# Side-chain substitutions in a nanobody designed against a BrnT toxin

Our target was a BrnT family toxin from Alphaproteobacteria.

Target sequence: MEFEWDEAKDRANRAKHGIGFEEAARVFLAAHVTVAARPGPDGEARWKVLGPLKRGMIAAVIHTDRQGRIRIISARPAKRRERRIYYGTDSPGQT

Starting nanobody, numbered sequentially along the chain: EVQLLESGGGEVQPGGSLRLSCAASGFTITDYLMSWYRQAPGKQREWVSVILYSGSTGYAESVKGRFTISRDNAKNTLYLQMSSLRAEDTAVYYCVRIRVIIRGRSPGGGTYWGQGTLVTVKP

This is the structural model for those sequences.
């Protein structure tokens, strides 16, 4: 498992959501749920990982594949529906 | 030459303590995310703990409050202090180097796994 990210996007994400991408990488290490996300501007496939971060917060981390590496694009607190998916709604098998 | 040399495993009674060490060579541990994983017999490998570049730490819920990850950057060594050990903690424990690429900077090589050290908690 390998990660990459753009430092400018990391800084913007910290400013907007209070979450750095180094910290967001933790979500992939623990048990998590993966769902499809909207594609990128150029049609690049994207995925959303839902999993715990500090203090019981569930994070939503958007990423894409780059030659087998996890490219982190954004990270934020999960929305209510996303928390429901993580905690056992009827959607976990769609990824 | 990259090496992760794990030590400190052994047999222990329930409630006991062990300290695992992982001496790294051929790379600088602060250039990577350093992590512990474990694998119990017949089970999938599971994440145990990570230490971030900043020195912040993360733990699996099953070990939170009982295990402490740390590193000594001068000795290029990763540690896992295990306390209040349970039978469920019996596993081979692996030191893991996780590669991260930032601004096109790529520390040499990819993710690397040590050979593991066995921890047995007597039932």
């Amino acid at each position: 498992m390998e990660f990459e990210w753009d430092e400018a996007k990391d800084r913007a994400n910290r400013a907007k959501h209070g979450i750095g991408f180094e910290e967001a990488a933790r979500v992939f290490l623990a048990a998590h749920v993966t769902v499809a996300a909207r594609p990128g501007p150029d049609g690049e496939a994207r995925w959303k990982v839902l999993g715990p971060l500090k203090r019981g917060m569930i994070a939503a981390v958007i990423h894409t594949d780059r030659q087998g590496r996890i490219r982190i694009i954004s990270a934020r607190p999960a929305k209510r529906r996303e928390r429901r998916i993580y905690y056992g709604t009827d959607s976990p098998g769609q990824t | 030459e990259v090496q992760l040399l794990e030590s400190g495993g052994g047999e222990v009674q329930p409630g006991g303590s062990l300290r695992l060490s992982c001496a790294a060579s051929g790379f600088t541990i602060t250039d990577y995310l350093m992590s512990w994983y474990r694998q119990a017999p017949g089970k999938q490998r599971e994440w145990v703990s990570v230490i971030l570049y900043s020195g912040s730490t993360g733990y699996a819920e099953s070990v939170k409050g009982r295990f402490t990850i740390s590193r000594d950057n001068a000795k290029n060594t990763l540690y896992l202090q295990m306390s209040s050990l349970r039978a469920e903690d019996t596993a081979v424990y692996y030191c893991v180097r996780i590669r991260v690429i930032i601004r096109g900077r790529s520390p040499g090589g990819g993710t690397y796994w040590g050979q593991g050290t066995l921890v047995t908690v007597k039932p």

The structures and the effects on binding all came from a prediction model, so they were plausible estimates rather than measurements.

## 1. I101W

We began in the nanobody's CDR3, with tryptophan in place of Ile101. The isoleucine had rested against the target's Glu4 and Arg69, while its backbone hydrogen-bonded to that of target Phe3 and Trp5.

This design was a poorer predicted binder than the starting nanobody, which remained the parent sequence, the one on which the next substitution was made. No reliable binding arrangement emerged, so we had no new contacts to inspect. Perhaps the indole was too bulky to lie against the target while the backbones stayed paired.

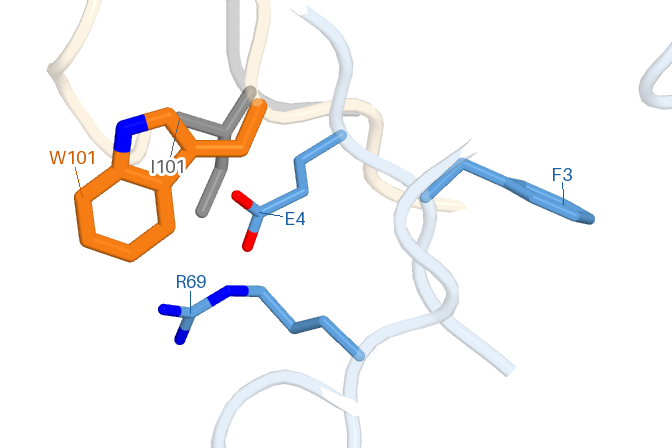
I101W beside target Phe3, Glu4 and Arg69, with the old side chain in gray, the new one in orange and the target's residues in blue. Each close-up shows one of several predicted models, with close polar atoms joined by dashes; a bond that most other predictions lack is treated as absent in the text.

## 2. L33Y

Next came CDR1, where Leu33 became tyrosine. The leucine had leaned on Glu22, in a helix of the target.

The substitution was expected to hurt binding, and leucine stayed. The model could not place this design with confidence, but a long, rigid ring may have needed more room beside the helix than was available.

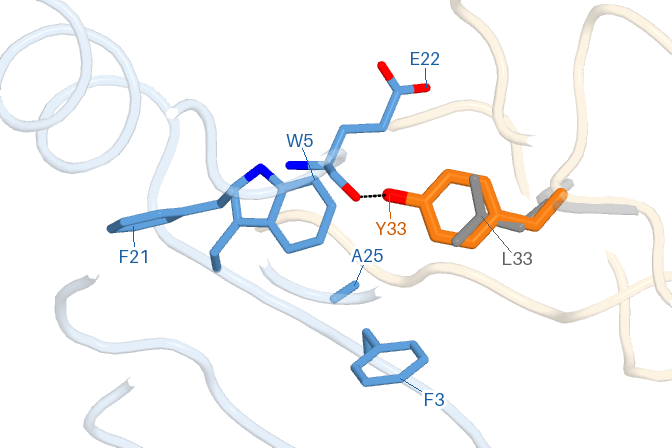
L33Y with target Phe3, Trp5, Phe21, Glu22 and Ala25.

## 3. Y53E

In CDR2, Tyr53 was exchanged for glutamate. It had also lain against target Glu22, and its backbone had made a hydrogen bond to that residue.

The design was predicted to bind worse than the parent sequence and was set aside. Its contacts were uncertain, though the chemistry suggested a reason: a neutral packing surface had given way to a negative charge, right beside another carboxylate.

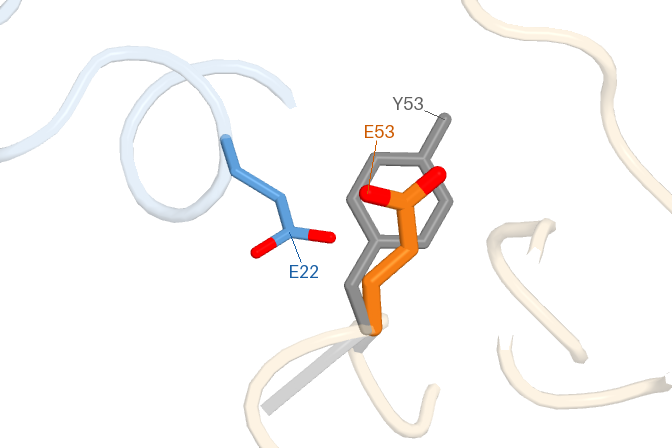
Y53E next to target Glu22.

## 4. I98G

Back in CDR3, glycine replaced Ile98, whose side chain had touched two hydrophobic target residues, Phe3 on a strand and Leu29 on a helix.

Here we got a poorer predicted binder, so Ile98 was kept. There was no dependable model of the complex. Removing the side chain probably left a gap against those two residues, and glycine may also have loosened the base of the loop.

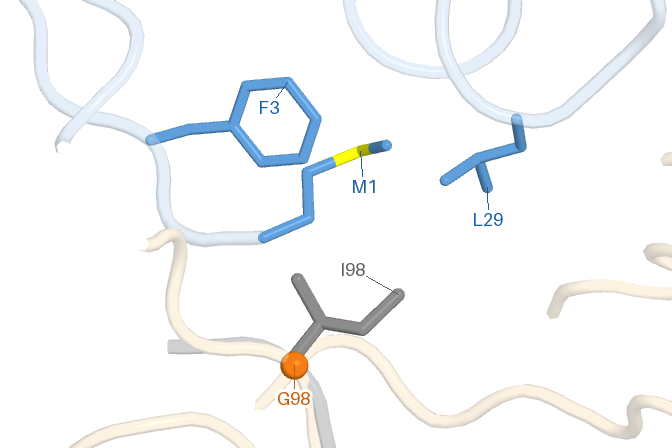
I98G laid onto the parent's pose, with target Met1, Phe3 and Leu29.

## 5. V50T

This substitution put threonine at Val50 in CDR2, where the valine had sat against target Arg26 and Leu29. The two amino acids have nearly the same shape, with a hydroxyl standing in for a methyl group.

Threonine was expected to hurt, and the parent sequence stood. With no trustworthy placement to examine, we could only infer why. Burying a hydroxyl is costly unless it finds a hydrogen-bond partner, and the side chain of target Leu29 had none to offer.

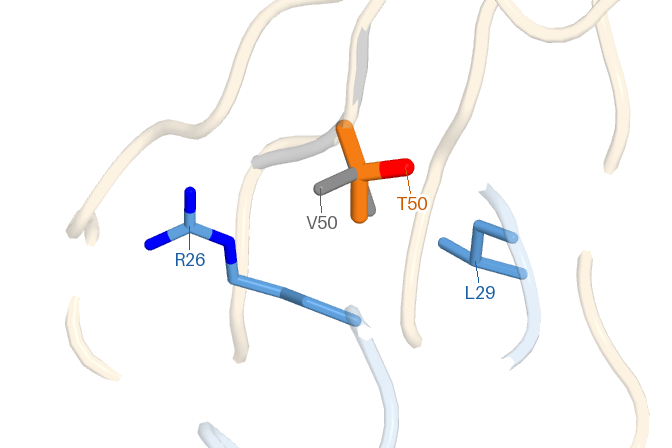
V50T overlaid on the parent's pose, near target Arg26 and Leu29.

## 6. I101D

We returned to the nanobody's Ile101, this time with aspartate. Its packing partners on the target had been the acidic Glu4 and the basic Arg69.

Binding was predicted to be worse, and the substitution was dropped. The prediction did not settle on a clear complex. Any attraction to Arg69 was presumably outweighed by repulsion from Glu4 and by lost nonpolar contact, since even charged residues have hydrocarbon stems that an isoleucine can cover.

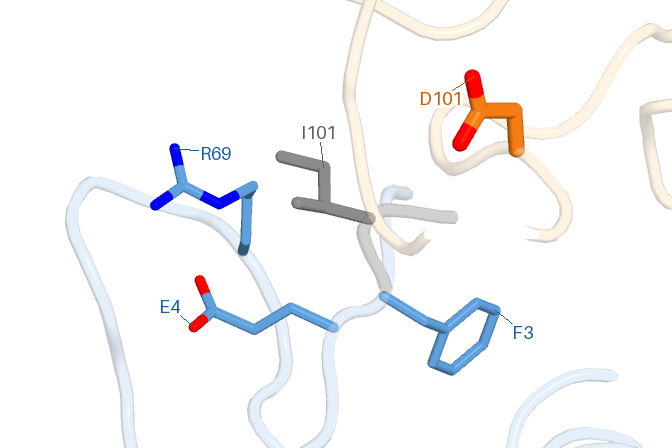
I101D placed on the parent's pose, with target Phe3, Glu4 and Arg69.

## 7. G58D

Aspartate next replaced Gly58 in CDR2. Having no side chain, the glycine had only grazed target Arg26.

This design was a better predicted binder and became the parent sequence. Asp58 formed a salt bridge with target Arg26 and nestled against both that arginine and target Lys54. An acid near two basic residues was a likely source of the gain.

The surrounding contacts shifted too. The nanobody's Tyr37 gained a hydrogen bond to the backbone of target Leu29, and the backbone of its Thr57 gained one to target Lys54. Target Arg26 now lay against framework residue Trp47, having left the nanobody's Val50 and Leu52.

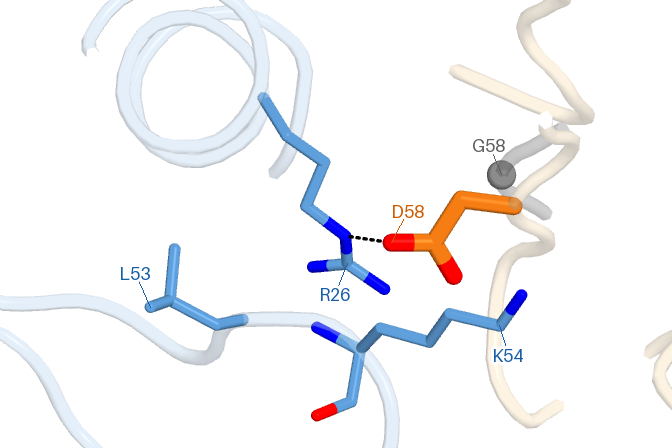
G58D with target Arg26, Leu53 and Lys54.

## 8. R99F

With Asp58 in place, Arg99 in CDR3 was changed to phenylalanine. The arginine had lain along target Glu2 and formed a salt bridge with it, while its backbone paired with that of target Phe3.

The design was predicted to bind far worse and went no further. It had no convincing position on the target. Phenylalanine could supply bulk but no positive charge, which pointed to the lost salt bridge as the probable cause.

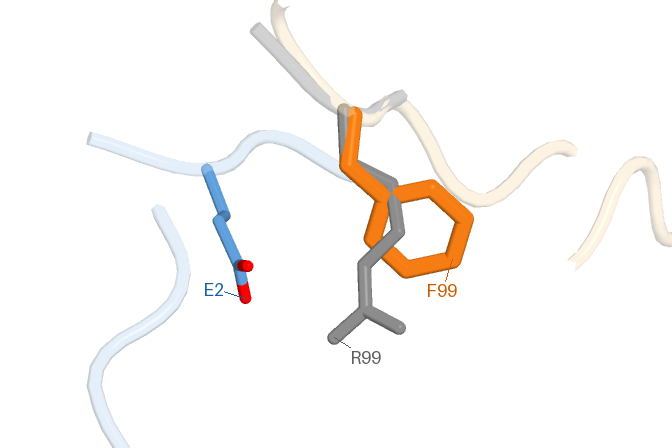
R99F beside target Glu2.

## 9. D58Q

Then glutamine took the place of the nanobody's Asp58, which had touched target Lys54 and paired its charge with target Arg26.

This was expected to hurt a great deal, so aspartate remained. The new contacts could not be read with any confidence. Glutamine is longer and uncharged, and its showing, together with that of glycine, suggested that this basic patch favored a negative charge over mere polarity.

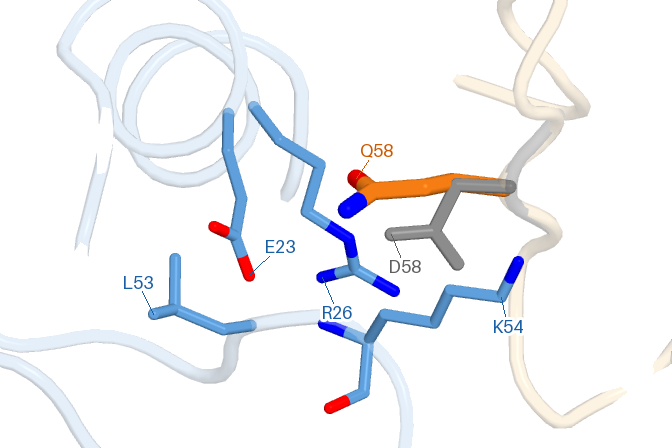
D58Q laid onto the parent's pose, with target Glu23, Arg26, Leu53 and Lys54.

## 10. R103Y

Further along CDR3, Arg103 became tyrosine. In the parent sequence, the arginine had rested on target Glu7.

The result was a poorer predicted binder, and it was not carried forward. This time we did have a complex to look at. Tyr103 lay against target Glu4 and hydrogen-bonded to it, and it made backbone-to-backbone hydrogen bonds with target Trp5 and Glu7. Elsewhere, the nanobody's Tyr37 lost its bond to the backbone of target Leu29. That loss may have mattered, but the local contacts looked favorable and did not explain the outcome.

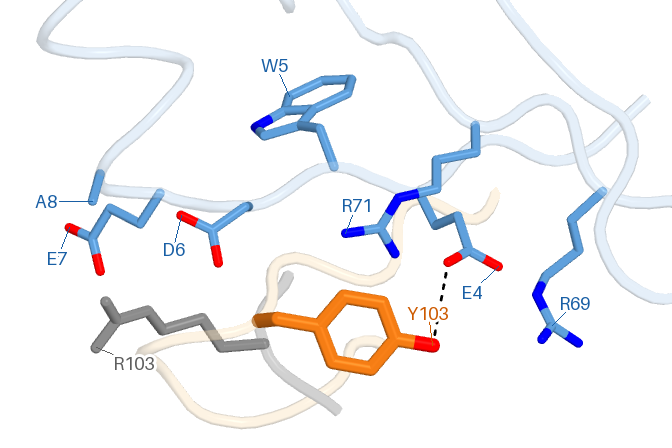
R103Y among target Glu4, Trp5, Asp6, Glu7, Ala8, Arg69 and Arg71.

## 11. G110R

Arginine was introduced at Gly110 in CDR3, a residue that had made only glancing contact with target Glu2.

Predicted binding was much worse, and the glycine stayed. The model gave no reliable geometry, leaving the cause open. The loop may have needed glycine's backbone freedom, or the new arginine may have crowded the nanobody's Arg99, which already engaged Glu2.

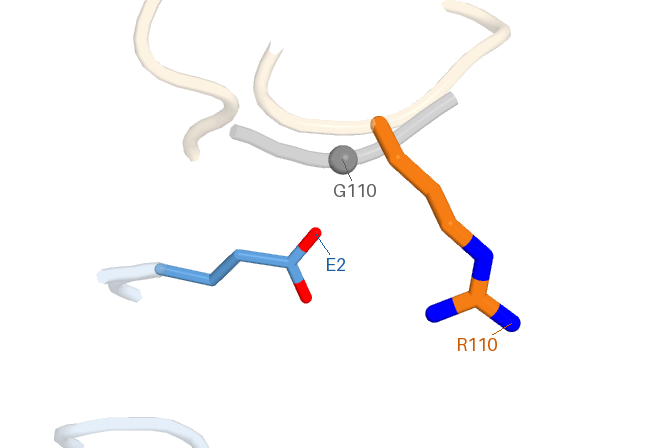
G110R near target Glu2.

## 12. Y53L

Position 53 in CDR2 came up again, now with leucine. Tyr53 had met target Glu22 through both packing and a hydrogen bond from its own backbone.

Leucine was expected to help, and it joined Asp58 in the parent sequence. Leu53 made the same kinds of contact with Glu22, so these alone did not account for the gain. One reading, consistent with the glutamate design, was that the site suited an uncharged side chain and that a compact one fitted more easily than a ring.

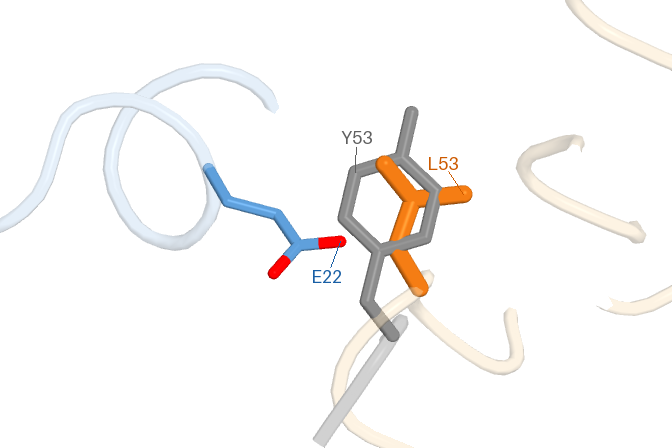
Y53L alongside target Glu22.

## 13. I101L

Leucine was also tried in place of Ile101 in CDR3. The isoleucine still covered target Glu4 and Arg69, with its backbone bonded to target Phe3 and Trp5.

Predicted binding was essentially unchanged, and the parent sequence kept isoleucine. Leu101 preserved all those contacts, although the nanobody's Thr111 lost a backbone hydrogen bond to target Glu2. Set beside tryptophan and aspartate, this suggested that a medium-sized aliphatic side chain mattered more than where it branched.

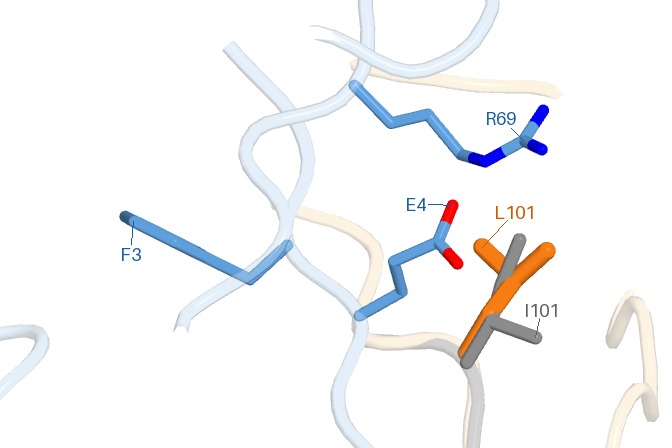
I101L with target Phe3, Glu4 and Arg69.

## 14. V100F

Next door in CDR3, phenylalanine replaced Val100. The valine had been tucked against two aromatic target residues, Phe3 and Trp5.

This design was a far poorer predicted binder, so valine was retained. No well-defined complex was obtained. Aromatic rings can pack well together, but the backbone pairing on either side of position 100 probably left little room, and a larger side chain could have pried the chains apart.

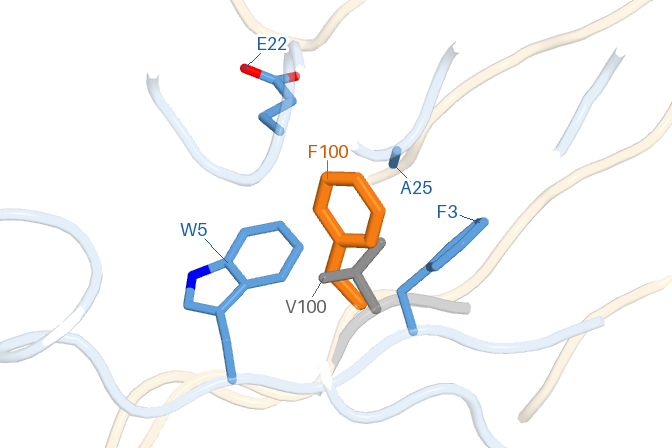
V100F with target Phe3, Trp5, Glu22 and Ala25.

## 15. R103D

Here the charge at CDR3 position 103 was reversed, from arginine to aspartate. In the model of the current parent sequence, Arg103 had merely brushed target Trp5.

The design was predicted to bind far better and became the new parent sequence. Asp103 paired its backbone with that of target Trp5, lay against target Glu7 and hydrogen-bonded to the Glu7 backbone. It did so despite sitting close to the negative charges of target Asp6 and Glu7.

Tyrosine had also paired with Trp5, so that bond was not a sufficient explanation. A short carboxylate is well suited to accepting a hydrogen bond from a backbone amide at the start of a helix, where Glu7 sat. Such a cap may have outweighed the repulsion.

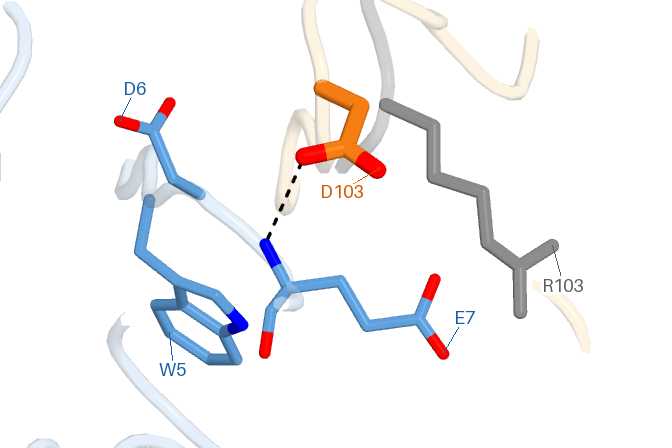
R103D beside target Trp5, Asp6 and Glu7.

## 16. L33D

Aspartate was then placed at Leu33 in CDR1. By now, that leucine touched target Phe3 as well as Glu22.

The substitution was expected to hurt badly and was not kept. The complex was too uncertain to interpret, but aspartate probably gave up hydrophobic contact with Phe3 while bringing a like charge toward Glu22. Along with the tyrosine design, this argued for a nonpolar residue of moderate size.

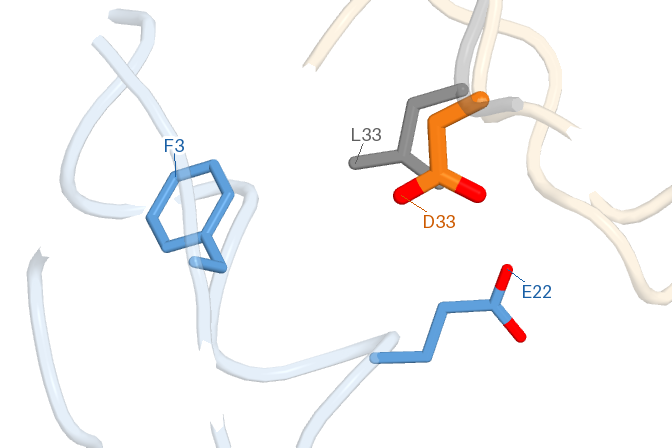
L33D overlaid on the parent's pose, with target Phe3 and Glu22.

## The resulting nanobody

The best design of the series was design 15, which carried Y53L, G58D and R103D. It was a far better predicted binder than the starting nanobody, and its interface was modelled with confidence.

Final sequence: EVQLLESGGGEVQPGGSLRLSCAASGFTITDYLMSWYRQAPGKQREWVSVILLSGSTDYAESVKGRFTISRDNAKNTLYLQMSSLRAEDTAVYYCVRIRVIIDGRSPGGGTYWGQGTLVTVKP

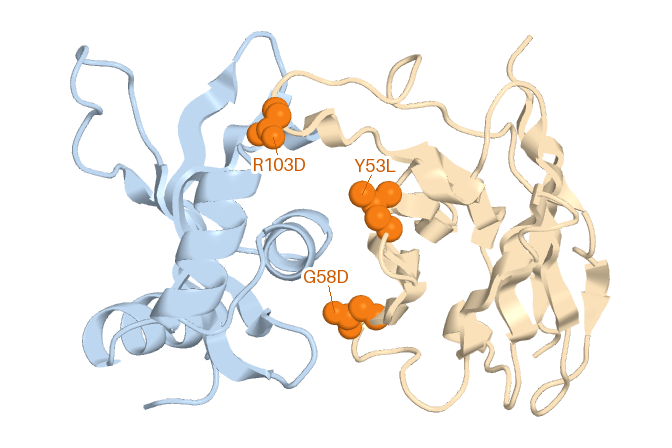
The whole final complex, with the target in pale blue, the nanobody in pale orange and the side chains that differ from the start as orange spheres.

## What the predictions favored

So what did this target want from a binder? First, the predictions favored a CDR3 that paired its backbone with the target's strand at Phe3 and Trp5. Along that loop, they preferred hydrophobic Ile98 against target Phe3, positively charged Arg99 opposite target Glu2, small nonpolar Val100 beside the aromatic rings, and isoleucine or leucine at 101. The largest predicted gain came from Asp103, which reached the backbone of target Glu7.

Second, they favored aliphatic side chains over the target's helical face, with the nanobody's Leu33 and Leu53 against Glu22 and its Val50 against Leu29. Nearby, an acid at nanobody position 58 complemented target Arg26 and Lys54. The nanobody's Trp47, Leu52 and Ile102 also packed in the final interface, but they were never varied, so their preferences remained untested.

The changes to avoid in the binder, on these predictions, were large rings at 33, 100 and 101, polar or acidic replacements at 33, 50, 53 and 101, loss of the side chain at 98, loss of charge at 58 or 99, and arginine at 110. The nearest target charge was an incomplete guide: arginine near Glu2 was expected to hurt at 110, while aspartate near Asp6 and Glu7 was expected to help at 103. The predictions favored a charged side chain where it could reach a specific partner, whether an opposite charge or the target's backbone.